# Reading a minibinder's interface with Ancylomarina thioredoxin

A histidine sits at the start of a helix in this site, just past a loop carrying a tryptophan and a cysteine. The target is thioredoxin from Ancylomarina (possibly one domain of it), and the binder is a helical minibinder of 80 residues. All structures and outcomes here are computed predictions, not measurements.

Target sequence: MKTQIIFFVLSFFSLAGMAQNLNQIKIDDRVEGEILCGQINLDGLKDSLCADWFKPEFEAYKIDTNLLSDLKKKNFSGLKMTLVLGTWCHDSHQQVPRLIKLLETMKFPMSKLEMFAMDTYKEALGIDLKSIDVKLVPTLIVYKGTKEIGRIVESPKVSLEADLLEILQ

Starting binder: QPPFSAEGLRRARRRYRRFLQGLSPEQREEFYRRYRQLRRQRLQGMSYPEVKEQFRQLYRQFFGEPPTEEEIYQYLGLQQ

A model of the two together, with the target as the first chain:
Amino acid sequence: MKTQIIFFVLSFFSLAGMAQNLNQIKIDDRVEGEILCGQINLDGLKDSLCADWFKPEFEAYKIDTNLLSDLKKKNFSGLKMTLVLGTWCHDSHQQVPRLIKLLETMKFPMSKLEMFAMDTYKEALGIDLKSIDVKLVPTLIVYKGTKEIGRIVESPKVSLEADLLEILQ
Amino acid sequence: QPPFSAEGLRRARRRYRRFLQGLSPEQREEFYRRYRQLRRQRLQGMSYPEVKEQFRQLYRQFFGEPPTEEEIYQYLGLQQ
Repeated sequence: MKTQIIFFVLSFFSLAGMAQNLNQIKIDDRVEGEILCGQINLDGLKDSLCADWFKPEFEAYKIDTNLLSDLKKKNFSGLKMTLVLGTWCHDSHQQVPRLIKLLETMKFPMSKLEMFAMDTYKEALGIDLKSIDVKLVPTLIVYKGTKEIGRIVESPKVSLEADLLEILQ
Repeated sequence: QPPFSAEGLRRARRRYRRFLQGLSPEQREEFYRRYRQLRRQRLQGMSYPEVKEQFRQLYRQFFGEPPTEEEIYQYLGLQQ
């Protein structure tokens, strides 16, 4: 009997420790409710806290097929992207689902996309947002190796497709 | 004291979502385009009170009704 109790405790501890690094929920006093804060993944965006704004925009976005064709021709080797968003942020509600749909459809390797949720005090667990000069959300930063080659701040200047093509040229 | 309750903000999000869904795809994209232009003007130095007033005009133009104060707070106030 005692041996099985120890096994269950160790099992839960390991699993709980791994889960606490992603999709952490925080009460934000300016939102008067729950937000995500820190590192997140796509499961966090599809969960009940975010699904109401994520799913409709993701499903409704119509990708420009001509620009998509050009994006698919790009070499993604050595690229990494950092997306900082706010689950409370209207601009993030509009652009993040569209960006995710575009990146998936153009076959960007999604394992090379890191995502962080910023709180209303401009902070996120696991990243120093001041060191990467992120003041507004959403912000997508594109790296080639260790070098930043471009970013999209808050919303694209033309379209997500066109702005990404310009960055990747 | 917080300016709005959590329930009030949830109602505002549902109303806005319903209004957006009532637009044609072309109208929705034009609303988003105009909204993004307003945000860029804010980033370039437009005052927050002026941003609020222009958002009220834009909202009324597309939805036929003014935004609630909860909607203004939710969509502009949190990232002013």

That histidine is the target's His90. Each round changes the binder and compares the result with the parent sequence, meaning the best design so far.

## Round 1: Y75N and Q79W

In binder helix 4, Tyr75 rests against target His90. Gln79 lies against the target's Trp88 and Leu136 and hydrogen-bonds to its Glu154 and Val137 backbone.

The variant is thought to leave the binder far less able to bind, and no reliable pose emerges. Asparagine offers less packing surface and tryptophan may not fit glutamine's place, but either could be responsible.

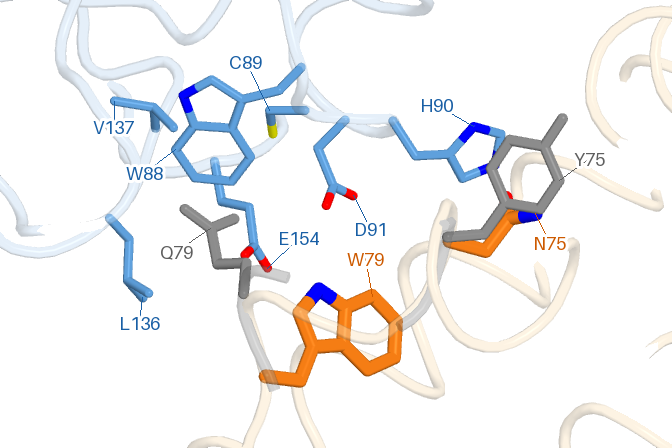
Y75N and Q79W overlaid on the parent pose near target Trp88, His90 and Glu154, with old side chains gray, new ones orange and target residues blue. Only one of the repeated predictions is pictured each time, with dashes for its possible hydrogen bonds; the text follows the consensus of the predictions, so the two can differ.

## Round 2: R39F

Arg39, in binder helix 2, forms a salt bridge with target Glu154.

The R39F variant is predicted to associate far less readily than the parent, with no dependable placement. Phenylalanine probably suits this acidic spot poorly because it cannot pair with a carboxylate.

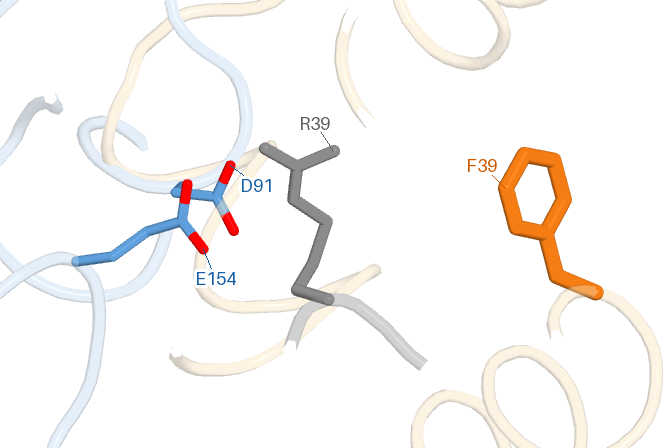
R39F overlaid on the parent pose beside target Asp91 and Glu154.

## Round 3: L9E

Leu9, in binder helix 1, leans on target Glu32.

In modelled binding, L9E badly underperforms the parent, and its pose is uncertain. Leucine can cover the nonpolar stem of a glutamate, whereas another glutamate likely brings repulsion.

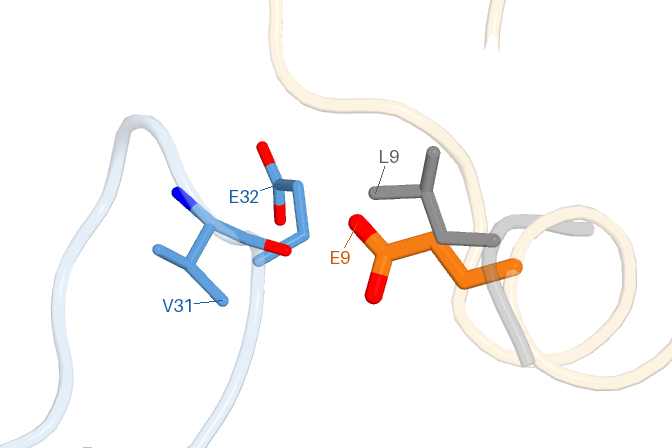
L9E overlaid on the parent pose beside target Val31 and Glu32.

## Round 4: Y35D

Tyr35, in binder helix 2, contacts target His90 and Asp91 and hydrogen-bonds to the latter.

Here's the takeaway for Y35D: predicted binding deteriorates sharply. No convincing complex forms, plausibly because the ring is gone and a negative charge now faces target Asp91.

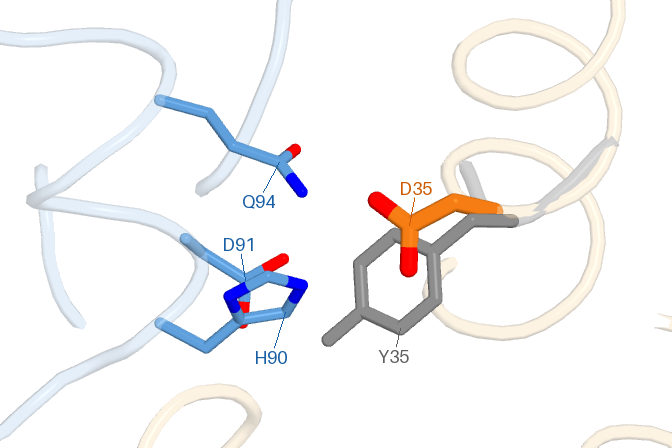
Y35D overlaid on the parent pose near target His90, Asp91 and Gln94.

## Round 5: Y32N

Tyr32, in binder helix 2, hydrogen-bonds to target Glu57 and lies against target Gln94 and Arg98.

Computed binding under Y32N is severely impaired, leaving no trustworthy pose. Asparagine can hydrogen-bond, but is probably too short to reach the same partner or replace the ring's packing.

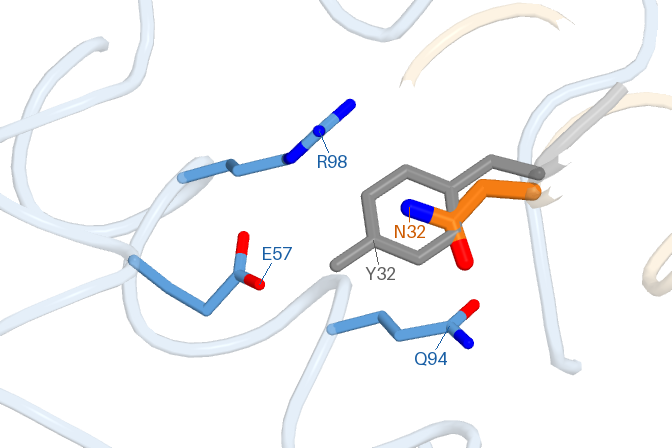
Y32N overlaid on the parent pose near target Glu57, Gln94 and Arg98.

## Round 6: L43S

Leu43, farther along binder helix 2, makes a hydrophobic contact with target Leu136.

L43S is thought to leave the binder less able to bind, and its placement is unresolved. Small, polar serine presumably gives up the contact between leucines, though the penalty is milder than in earlier rounds.

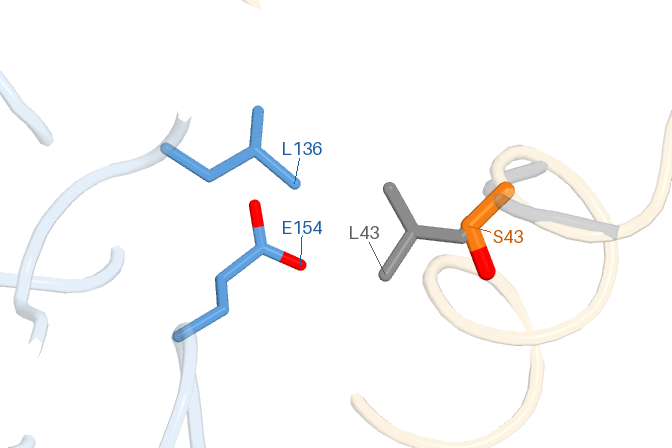
L43S overlaid on the parent pose beside target Leu136 and Glu154.

## Round 7: Y32Q and Y35S

Binder Tyr32 reaches the target's Glu57, Gln94 and Arg98, while binder Tyr35 meets its His90 and Asp91.

This variant is expected to associate much less readily, and it finds no reliable pose. Polar replacements apparently cannot stand in for the rings, although their separate costs are unknown.

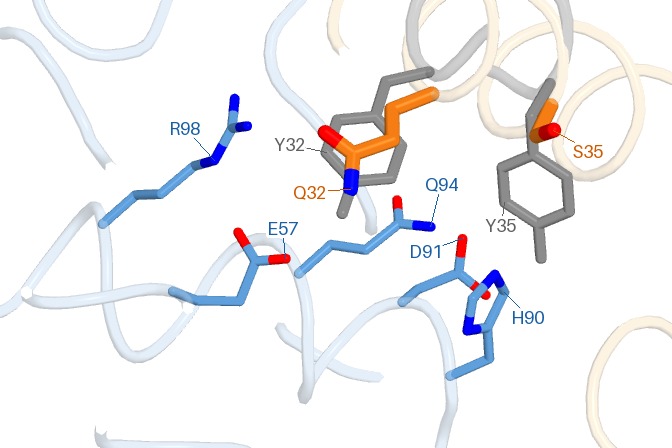
Y32Q and Y35S overlaid on the parent pose near target Glu57, His90, Asp91, Gln94 and Arg98.

## Round 8: Q74D and Y75H

In binder helix 4, Gln74 only grazes target Trp88, and Tyr75 rests on target His90.

The pair's predicted binding far outperforms the parent's, so both changes carry forward. Binder Asp74 hydrogen-bonds to target His90, and binder His75 still packs there.

Elsewhere, binder Arg13 gains a hydrogen bond to the target's Val31 backbone, and binder Arg17 and Arg36 meet target Trp53 and Asp91, respectively. Binder Tyr35 lets go of target Asp91, and binder Leu78 leaves target Trp88. A carboxylate is a natural partner for histidine, but with paired changes and a shifting interface, neither earns sole credit.

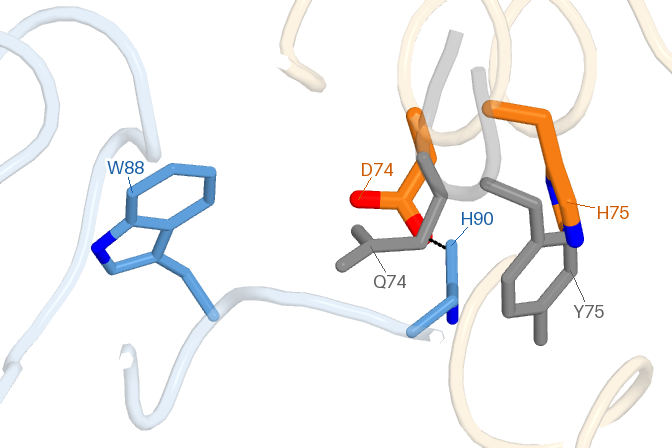
Q74D and Y75H beside target Trp88 and His90.

## Round 9: L78S and Q80L

Binder Leu78, in helix 4, now lies against target Arg30 and Val31. Binder Gln80, at the chain's end, contacts target Lys122 and Leu136.

The modelled result is that binding deteriorates. Binder Ser78 merely brushes the target's Arg30, Trp88 and Thr120, while binder Leu80 moves onto target Arg30. Binder Gln21 and Tyr35 gain packing on target Pro56 and His90, respectively, which seemingly cannot offset the contacts surrendered at positions 78 and 80.

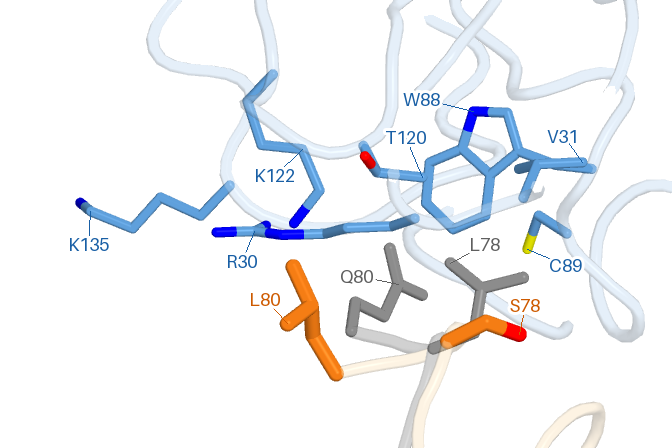
L78S and Q80L near target Arg30, Val31, Trp88, Thr120 and Lys122.

## Round 10: Y16D

Tyr16, in binder helix 1, sits against target His90.

Predicted binding under Y16D is heavily impaired, with no settled pose. Aspartate can partner histidine from position 74, but here the ring's reach and broad surface probably matter more.

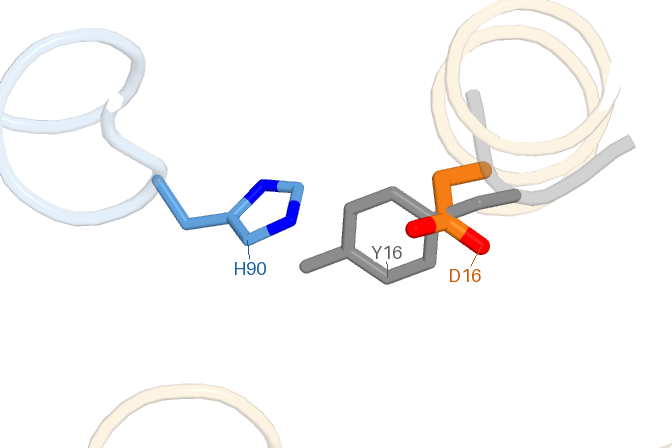
Y16D overlaid on the parent pose beside target His90.

## Round 11: Y35F and D74E

Binder Tyr35 now makes only glancing contact with target His90, to which binder Asp74 hydrogen-bonds.

These conservative changes are thought to leave the binder far less able to bind, and no credible pose results. Glutamate's extra carbon may misplace the carboxylate, but the missing tyrosine hydroxyl could also matter.

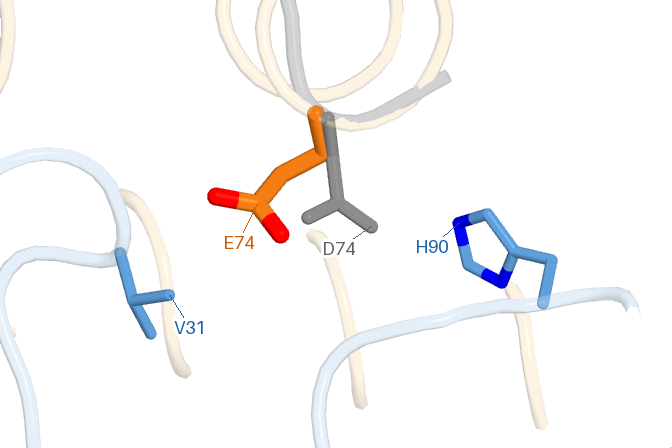
D74E overlaid on the parent pose near target Val31 and His90.

## Round 12: H75L

His75, in binder helix 4, packs against target His90.

The H75L variant is predicted to associate more readily and becomes the parent sequence. Binder Leu75 keeps that contact, while binder Arg17 loses its packing on target Trp53. The contacts alone don't explain the gain. Leucine may be easier to bury than histidine, and it generally favors helices.

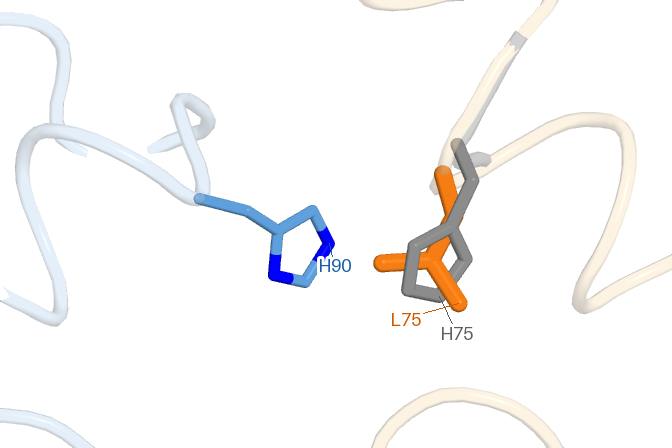
H75L beside target His90.

## Round 13: R36M and D74P

Arg36, in binder helix 2, hydrogen-bonds to target Gln94 and touches target Ser155. Binder Asp74 hydrogen-bonds to target His90.

In computed binding, this variant falls far short of the parent and has no reliable placement. Both changes remove hydrogen-bonding side chains, and proline may also distort helix 4, so the cause is ambiguous.

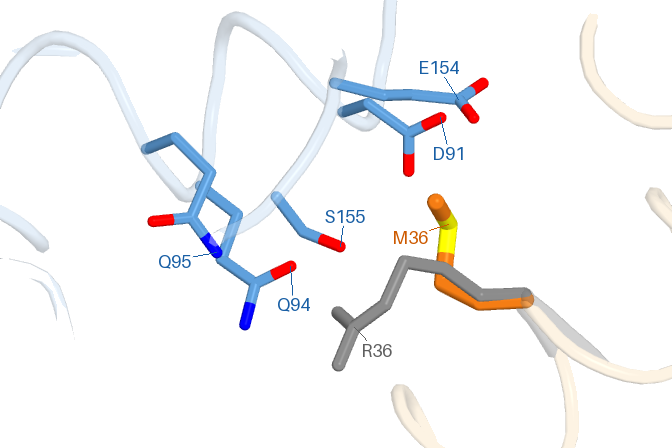
R36M overlaid on the parent pose near target Asp91, Gln94, Glu154 and Ser155.

## Round 14: F4W and D74E

Phe4, in the binder's opening loop, skims target Glu32, while binder Asp74 holds its hydrogen bond to target His90.

The takeaway here is that expected binding deteriorates steeply, with the pose left uncertain. D74E has now fared badly with different partners, which suggests that side-chain length matters. It is never tested alone, though, and the bulkier tryptophan may contribute.

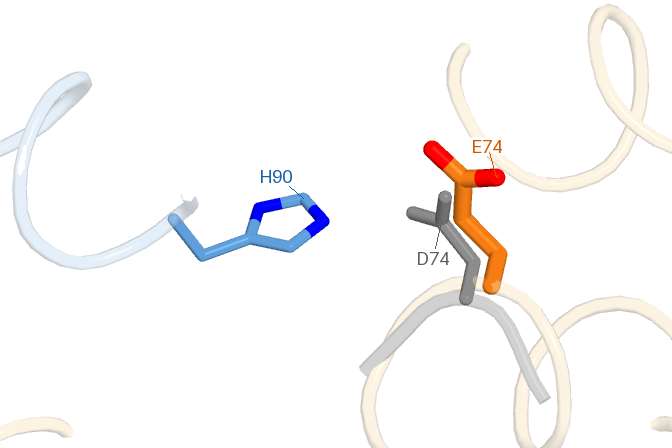
D74E overlaid on the parent pose beside target His90.

## Round 15: A6L and R39K

Ala6, in binder helix 1, touches target Glu32. Binder Arg39 now forms salt bridges with target Asp91 and Glu154.

Modelled binding is greatly impaired. Binder Leu6 still contacts target Glu32, and binder Lys39 pairs with target Asp91 but no longer with Glu154. Arginine's broad guanidinium group may span these acids better than lysine's amine can, although a cost from the larger residue at position 6 remains possible.

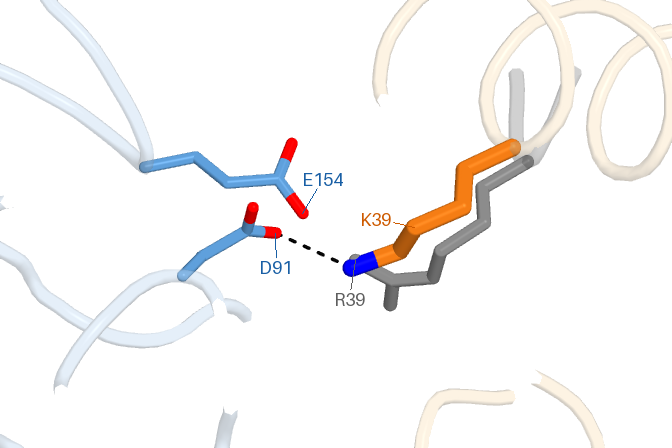
R39K beside target Asp91 and Glu154.

## Round 16: Y32R

Binder Tyr32 still hydrogen-bonds to target Glu57 and rests on target Gln94.

Y32R is thought to leave the binder much less able to bind, and no dependable pose appears. Arginine could in principle pair with the glutamate, but target Arg98 is also nearby. Together with the asparagine and glutamine variants, this suggests a need for tyrosine's rigid ring and well-placed hydroxyl.

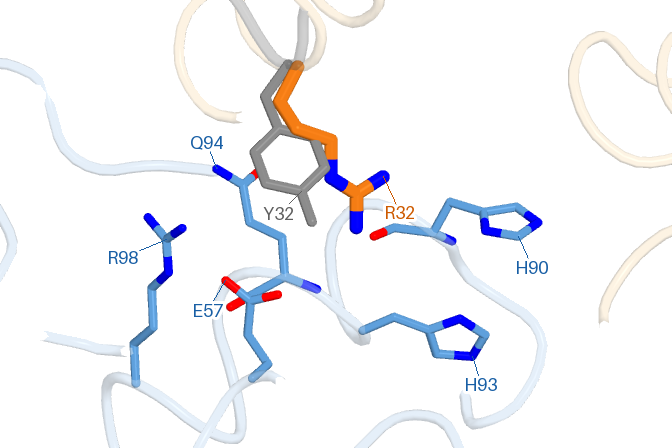
Y32R overlaid on the parent pose near target Glu57, His90, Gln94 and Arg98.

## Round 17: L78M and Q79V

Binder Leu78 contacts target Arg30 and Val31. Binder Gln79 now nestles against the target's Trp88, Cys89 and His90, hydrogen-bonding to the backbone of Trp88 and His90.

The variant is predicted to associate far less readily, without a convincing pose. Valine's side chain cannot make those hydrogen bonds, a plausible cause, though methionine may also fit less snugly than leucine.

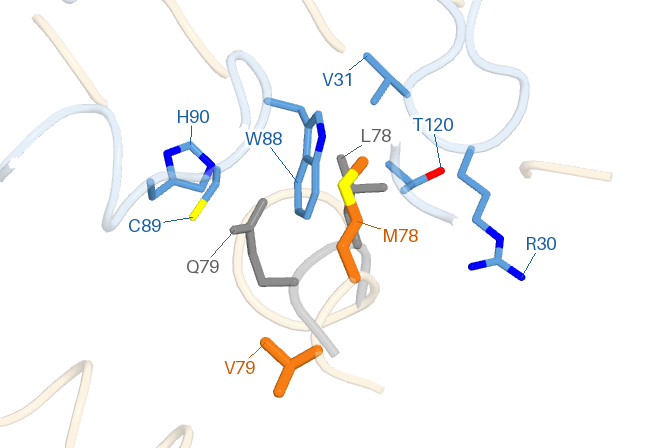
L78M and Q79V near target Arg30, Val31, Trp88, Cys89 and His90.

## Round 18: R28Y and Q79S

Arg28, in binder helix 2, lightly touches target Ala60. Binder Gln79 grips the target's Trp88 to His90 stretch through packing and backbone hydrogen bonds.

The variant's predicted binding substantially underperforms the parent's. Binder Ser79 only grazes target Lys122. Binder Tyr28 packs against target Glu57 and Gln94 and hydrogen-bonds to Glu57, while binder Tyr32 loses its own bond to that glutamate.

Binder Tyr16 gains a hydrogen bond to target His90, binder Tyr32 packs there, and binder Arg40 pairs with target Glu154, but binder Arg17 stops packing on target Asp52. The gains apparently cannot repay the losses, and either change could be behind the drop.

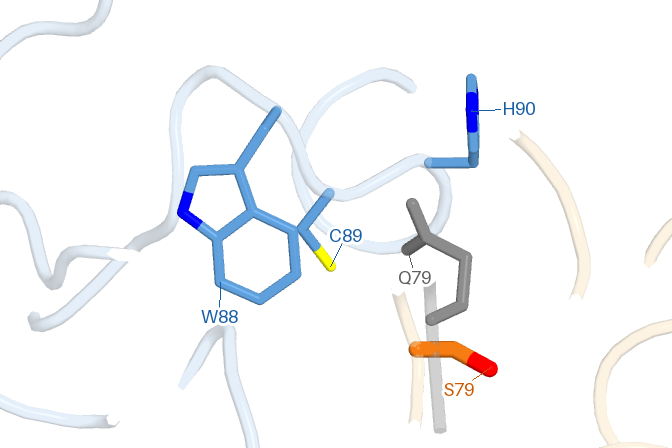
Q79S near target Trp88, Cys89 and His90.

## The resulting design

The best design comes from round 12 and differs from the start by Q74D and Y75L. It is predicted to bind far better than the starting binder, and its modelled interface is well defined.

Final binder: QPPFSAEGLRRARRRYRRFLQGLSPEQREEFYRRYRQLRRQRLQGMSYPEVKEQFRQLYRQFFGEPPTEEEIYDLLGLQQ

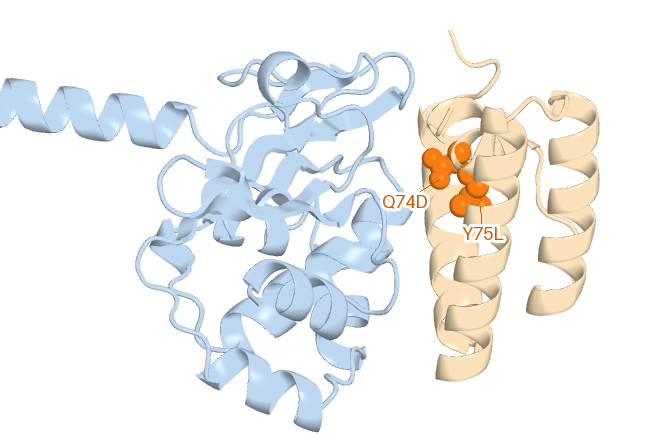
The whole final complex, with the target pale blue, the binder pale orange and side chains that differ from the start as orange spheres.

## What this target wants

The predictions favor surrounding target His90 with complementary binder side chains: a tyrosine ring at 16, leucine at 75 and a hydrogen-bonding aspartate at 74. Glutamine at 79 adds bonds to the neighboring target backbone, and leucine at 78 covers target Arg30 and Val31. The evidence for 74, 78 and 79 comes only from paired changes.

Along binder helix 2, they favor tyrosine at 32 for target Glu57 and Gln94, and arginine at 39 between target Asp91 and Glu154. Binder Tyr35 and Leu43 are worth keeping, though their support comes from earlier parents. In helix 1, leucine at 9 suits target Glu32, with binder Arg13 reaching the target's Val31 backbone and binder Arg17 pairing with target Asp52.

The predictions argue against placing acids opposite the target's acids, trading interface tyrosines or leucines for small polar residues, and removing the positive charge at 39. Even aspartate to glutamate or arginine to lysine deserves caution, since reach and shape appear to matter as well as charge.